Researcher: The target is the transcriptional regulator MntR from Brachyspira: MTPILENYLETIYNLEVEKKFKEAIRITDIADLVGRSKASVNTAIKTLSKLGHIKHEHYGDIELTDSGRAIGKDIAERHAIFYYFLTKVLNIDEKIADEEACLIEHAMSRDTVHKFKEFLCDYCKKENILNKQN

The starting design is a 90-residue minibinder: MSGSKVWKYLTDDPKELEKAIKQAEKNLKKAKTAEEYKPVYIDTMLIAAFIEIRIEKSPDDPKLVKAYEELLEKLEELASETWKKKKKAQ

Here is the predicted structure of the unmutated complex.
Amino acid sequence: MTPILENYLETIYNLEVEKKFKEAIRITDIADLVGRSKASVNTAIKTLSKLGHIKHEHYGDIELTDSGRAIGKDIAERHAIFYYFLTKVLNIDEKIADEEACLIEHAMSRDTVHKFKEFLCDYCKKENILNKQN
Amino acid sequence: MSGSKVWKYLTDDPKELEKAIKQAEKNLKKAKTAEEYKPVYIDTMLIAAFIEIRIEKSPDDPKLVKAYEELLEKLEELASETWKKKKKAQ
Repeated sequence: MTPILENYLETIYNLEVEKKFKEAIRITDIADLVGRSKASVNTAIKTLSKLGHIKHEHYGDIELTDSGRAIGKDIAERHAIFYYFLTKVLNIDEKIADEEACLIEHAMSRDTVHKFKEFLCDYCKKENILNKQN
Repeated sequence: MSGSKVWKYLTDDPKELEKAIKQAEKNLKKAKTAEEYKPVYIDTMLIAAFIEIRIEKSPDDPKLVKAYEELLEKLEELASETWKKKKKAQ
């Protein structure tokens, strides 16, 4: 799975969130968001369908499979997790943190990122308890 | 860009997590541009990720799990509204 294909799954996932998971996603909606031609998007959709991450229906409507949705959601959450780690734990500038989170979100395995999510969750809880008990 | 205010409410306590959601809702109301909506959407993903970790690590306490799940439902609504506004503002 390439970063480009992961970004497509993330984009489609965000569109599903917008629709509250009640509507199929149109290729034109994806093309508009990523700023690419319908032909380019259709090629990526065919690849993701062959990988088992997209259901492709007639007339260009698509849905994520459970595996495709899990990947798209994971990428969206990774951005948030790395952004907050960079800004709140390492005190990195917000603009730089956003740019670098976009790069890092593709770099780790799901198992490694899951352990990182657990670490950050525990770190934040401990920090907030300590700050209140002063 | 006030996503940092959400961070201070991220604990195990569902009451504190609800404050994180309310802060994100407040930030959504103040936002006007796509650049201002983006951090609010990021906050919804962050809060959801933390709650999901807490559900995974929950003791055998069905009342606590139910409280977390109710918060995830609120986040789904907020995330939908936030993304819609961000897309319109682009």

Where do they meet?

Modeller: The binder's third helix lies across the target's helices around Ala80, Tyr84 and Cys121. Its first helix reaches target Asn128, and its fourth sits beside target Asn14 to Phe21. All structures and binding effects here are computed predictions, not measurements. Each variant is compared with the incumbent, the best design so far.

Researcher: Is predicted binding worse after W83L?

Modeller: No, it is better, and the edit is kept. On the fourth helix, leucine retains tryptophan's contacts with target Asn14 and Glu18 and adds Val17, suggesting that the smaller side chain fits more snugly.

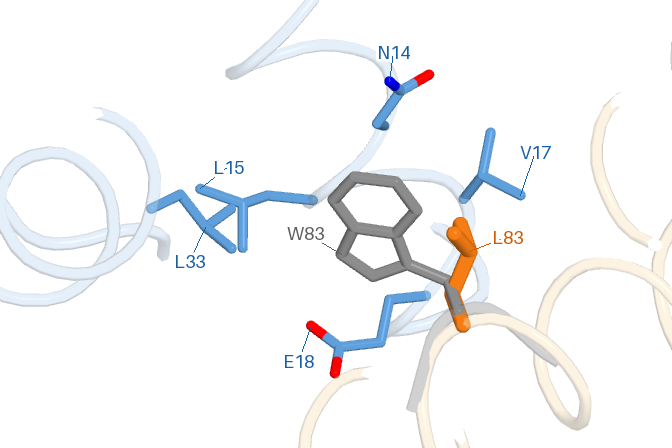
W83L beside target Asn14, Val17 and Glu18, with the old side chain gray, the new one orange and target residues blue. Each close-up shows one of several predicted models, with close polar atoms joined by dashes; the text follows the consensus of the predictions, so the two can differ.

Researcher: Is I42M with F50I predicted to strengthen or weaken binding?

Modeller: Neither; it stays about the same, and the incumbent stands. On the third helix, methionine keeps target His79 and Tyr83 but loses Ala80, while isoleucine keeps only target Cys121 from phenylalanine's broader patch. That extra packing appears dispensable.

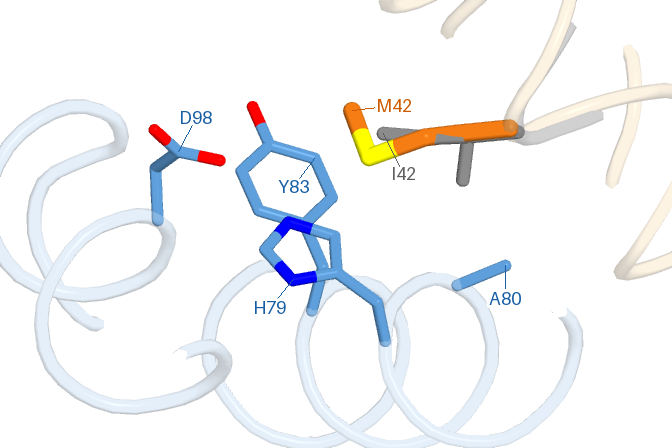
I42M with target His79, Ala80 and Tyr83.

Researcher: Which describes L83I in the predictions, a stronger binder or a weaker one?

Modeller: A weaker one, so leucine stays. Both touch target Asn14, Val17 and Glu18, but binder Tyr41 stops resting against that asparagine. Isoleucine's branching near the backbone may suit this helical position less well.

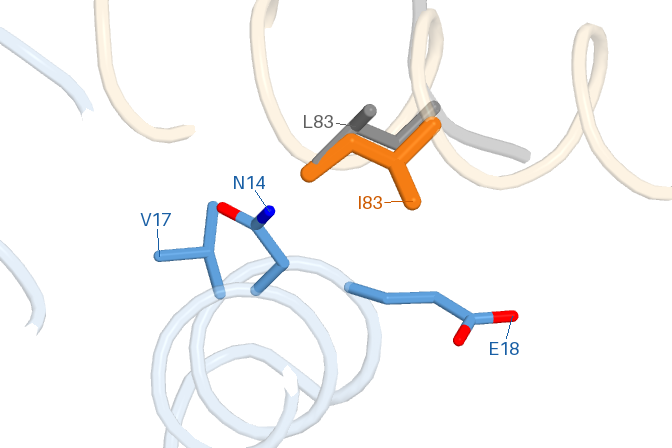
L83I with target Asn14, Val17 and Glu18.

Researcher: Pick the word for predicted binding with D12K and E52V: stronger or weaker?

Modeller: Weaker, by a large margin. In the incumbent, binder Asp12, on a loop, and Glu52, on the third helix, form salt bridges with target Lys125 and Lys73 respectively. Removing both acids plausibly explains the drop, but the variant cannot be placed reliably, so its contacts are unknown.

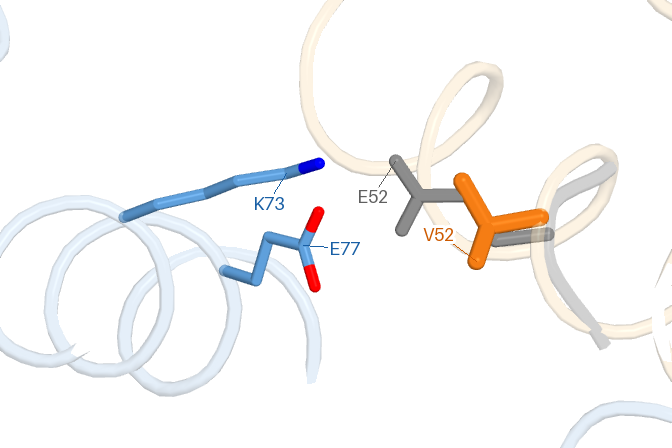
E52V, overlaid on the incumbent's pose, with target Lys73 and Glu77.

Researcher: Is I53Q expected to bind worse than the incumbent?

Modeller: Yes, worse. On the third helix, isoleucine lies against target Lys117 and Cys121. Glutamine keeps only the lysine, and binder Glu56 loses its hydrogen bond to target His114. This spot seems to prefer a nonpolar side chain.

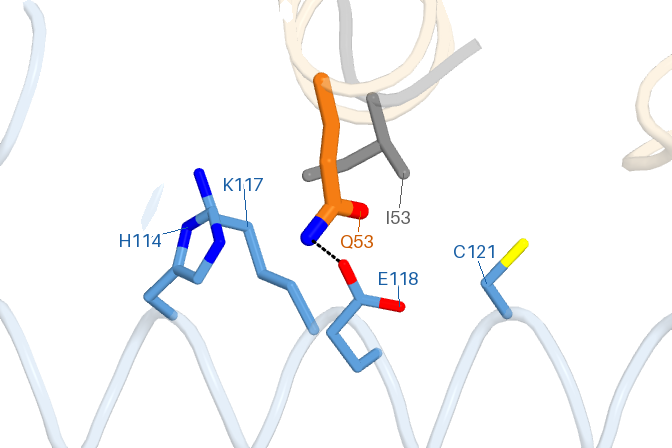
I53Q with target His114, Lys117 and Cys121.

Researcher: Do P39L and K87R strengthen or weaken predicted binding?

Modeller: They strengthen it, and both are kept. On the third helix, leucine reaches target Tyr83, where proline has no lasting contact. On the fourth, lysine merely sits near the like charge of target Lys19. Arginine does too, but also lies against target Glu18 and Leu33 and forms salt bridges with Glu18 and Asp29. Either edit could supply the gain.

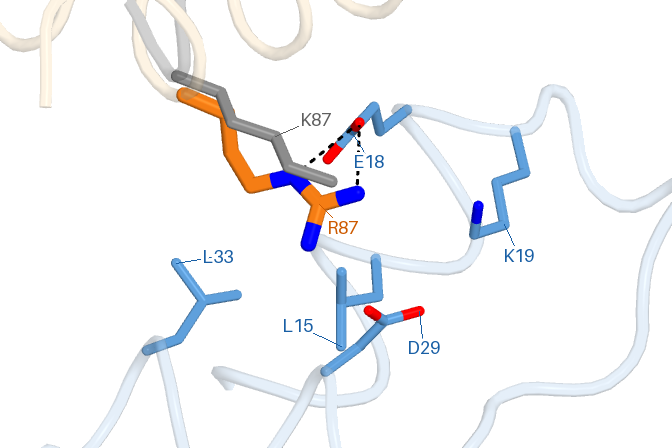
K87R with target Glu18, Lys19, Asp29 and Leu33.

Researcher: Is S2N with Y41F modelled as a stronger binder or a weaker one?

Modeller: Neither; it is equivalent, and the incumbent stays. Binder position 2 has no steady partner either way. On the third helix, phenylalanine still touches target Asn14 without tyrosine's hydrogen bond, so that bond probably adds little.

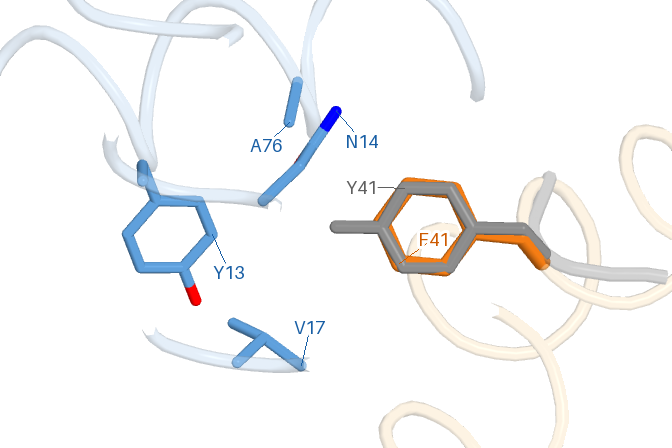
Y41F with target Tyr13, Asn14 and Val17.

Researcher: Stronger or weaker: what is the prediction for F50H with E52I?

Modeller: Far weaker. Histidine only grazes target Cys121, where phenylalanine sits firmly, and isoleucine gives up the salt bridge to target Lys73. Binder Trp7 and Lys8 also lose backbone hydrogen bonds to target Asn128. A large drop again accompanies replacing binder Glu52, though neither variant isolates it.

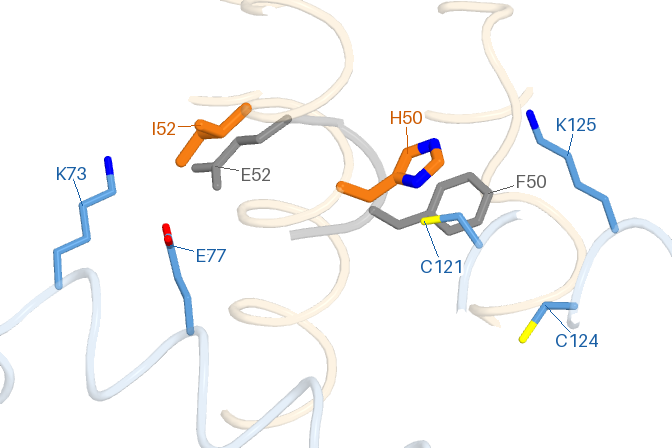
F50H and E52I with target Lys73, Glu77 and Cys121.

Researcher: Does K8T make predicted binding worse?

Modeller: No, it is about the same, and lysine stays. This first-helix position bonds to target Asn128 through the backbone, which threonine also does.

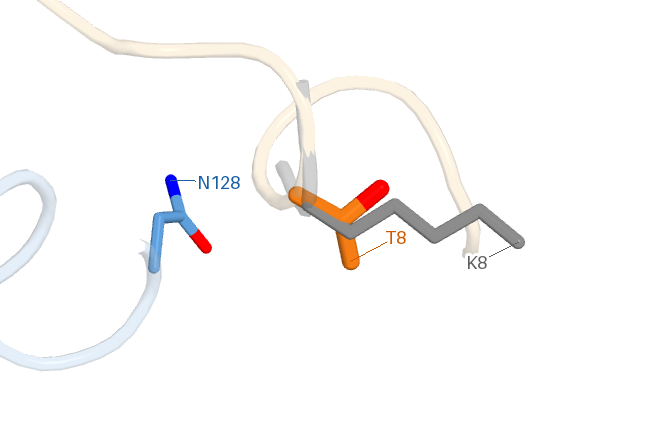
K8T with target Asn128.

Researcher: Should M1H with Y41Q strengthen or weaken binding?

Modeller: Neither; predicted binding hardly moves, and the incumbent stands. The binder's first residue makes no lasting contact in either form. Glutamine keeps the hydrogen bond to target Asn14 but loses the ring's packing, so an aromatic side chain seems optional.

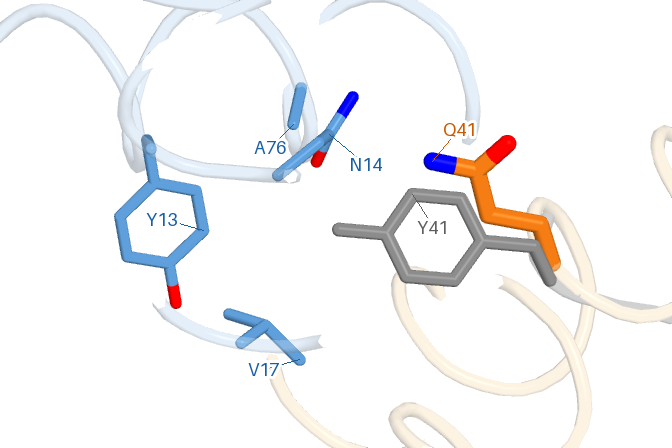
Y41Q with target Tyr13, Asn14 and Val17.

Researcher: Which better describes E16D with A48I, a stronger predicted binder or a weaker one?

Modeller: A stronger one, and it becomes the incumbent. On the second helix, aspartate forms a salt bridge with target Lys132, which glutamate only brushes. On the third, isoleucine just reaches target Glu77, where alanine has no steady contact. Binder Ile42 also gains target Tyr83. The salt bridge may help, but the edits' contributions cannot be separated.

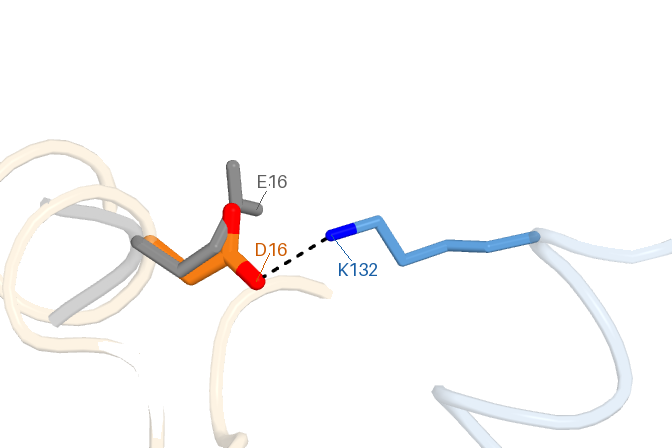
E16D with target Lys132.

Researcher: Choose a word for computed binding with L39K and F50I: stronger or weaker?

Modeller: Neither; about equal, so neither edit is kept. Lysine preserves leucine's contact with target Tyr83 and adds a salt bridge to Glu94. Isoleucine holds target Cys121 but loses Lys125. The effects may cancel, or both may be small.

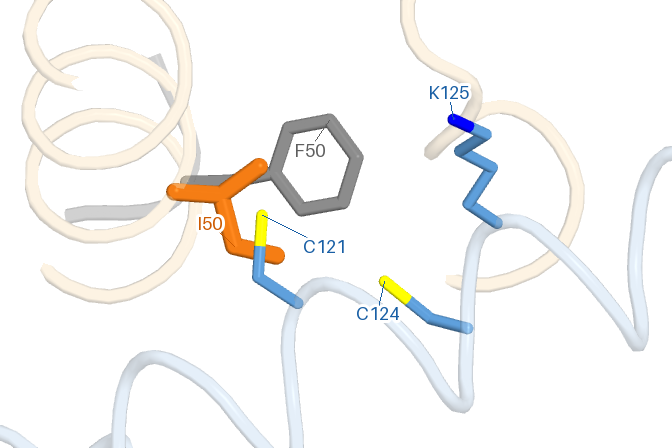
F50I with target Cys121, Cys124 and Lys125.

Researcher: Is the design predicted to bind worse after W7G and L46V?

Modeller: No, about the same, and the incumbent remains. On the first helix, glycine loses tryptophan's packing against target Tyr84, Lys88, Leu120, Tyr123 and Cys124 and its hydrogen bond to Glu127, keeping only the backbone bond to Asn128. On the third, valine keeps target Tyr84 and adds Ala80, while binder Leu10 also reaches that tyrosine. The contacts do not fully explain why so much can go.

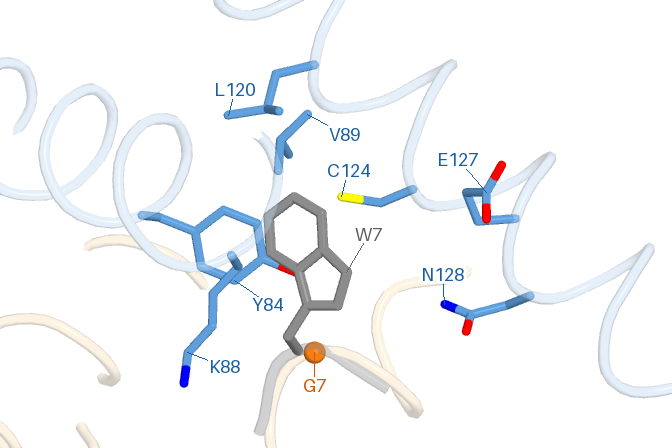
W7G with target Tyr84, Lys88, Cys124 and Glu127.

Researcher: Are K8D and E73K expected to strengthen or weaken binding?

Modeller: Neither; it is about unchanged, and they are set aside. Aspartate keeps the backbone bond to target Asn128, and binder position 73, on the fourth helix, has no steady partner with either charge.

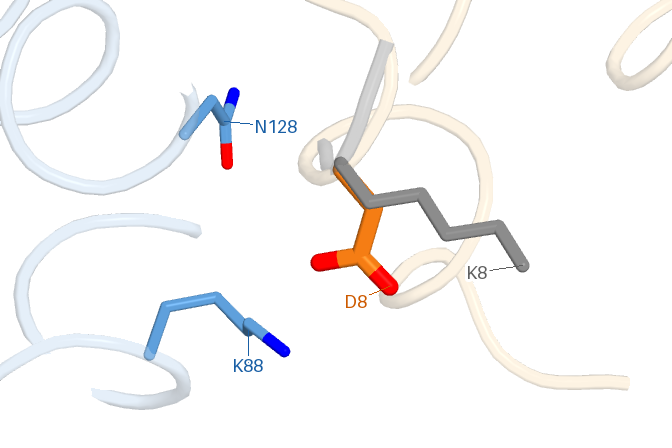
K8D with target Lys88 and Asn128.

Researcher: Do K8L and I53V give a stronger or a weaker modelled binder?

Modeller: Neither; it matches the incumbent, which stays. Leucine keeps the backbone bond to target Asn128, although binder Trp7 loses some packing. Valine retains target Lys117 and Cys121 and adds Glu118, consistent with a nonpolar preference there.

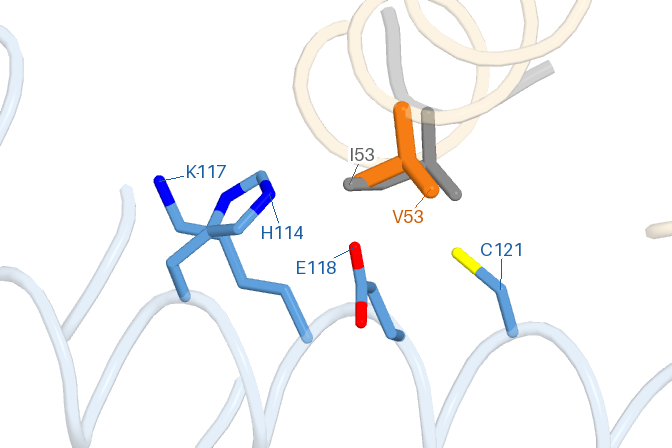
I53V with target Lys117, Glu118 and Cys121.

Researcher: For S80L with K84R, is predicted binding stronger or weaker?

Modeller: Weaker. On the fourth helix, leucine still touches target Glu18 and Lys20 but loses serine's hydrogen bond to the Glu18 backbone. Arginine keeps lysine's contact with that glutamate and bonds to its backbone. Meanwhile, binder Leu83 loses target Glu18, and binder Arg87 its salt bridge to target Asp29. Crowding from either edit is a possible cause.

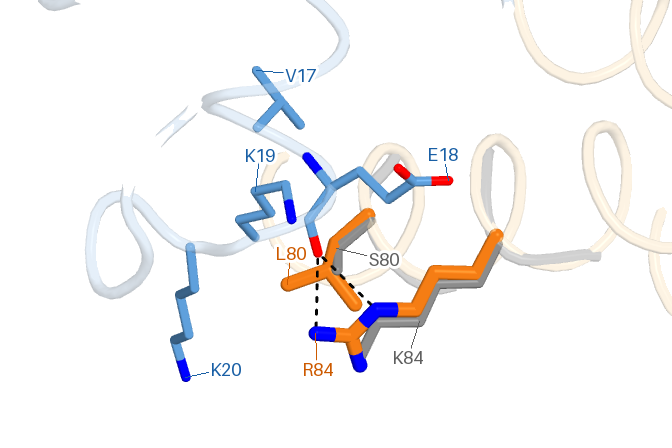
S80L and K84R with target Val17, Glu18, Lys19 and Lys20.

Researcher: Which design is best overall?

Modeller: The one carrying W83L, P39L, K87R, E16D and A48I. It is predicted to bind far better than the start, with a confidently modelled interface: MSGSKVWKYLTDDPKDLEKAIKQAEKNLKKAKTAEEYKLVYIDTMLIIAFIEIRIEKSPDDPKLVKAYEELLEKLEELASETLKKKRKAQ

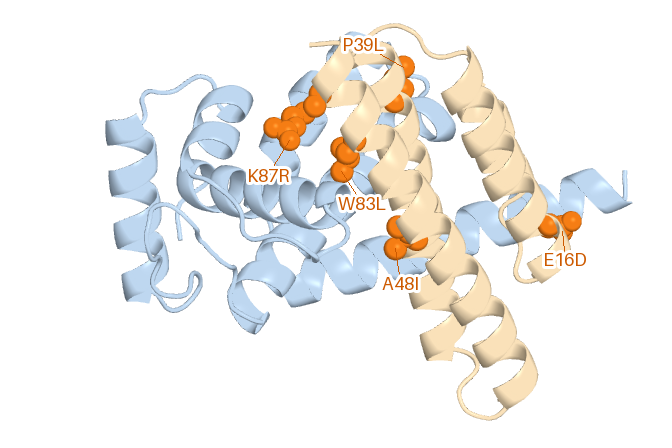
The final complex, with the target pale blue, the binder pale orange and side chains that differ from the start as orange spheres.

Researcher: What does this target want from a binder?

Modeller: On the binder's fourth helix, the predictions favor leucine at 83, over tryptophan or isoleucine, against target Val17. On the third, they favor a nonpolar residue at 53 against target Cys121 and probably an acid at 52 facing target Lys73. They also favor two pairs: binder Leu39 with Arg87, reaching target Tyr83 and the acids Glu18 and Asp29, and binder Asp16 with Ile48, the aspartate pairing with target Lys132.

Binder positions 8 and 41 tolerate varied side chains, 50 accepts phenylalanine or isoleucine, and even Trp7 can go alongside L46V. The predictions argue against glutamine at 53, enlarging 80 and 84 together, and making 52 nonpolar, at least alongside lysine at 12 or histidine at 50.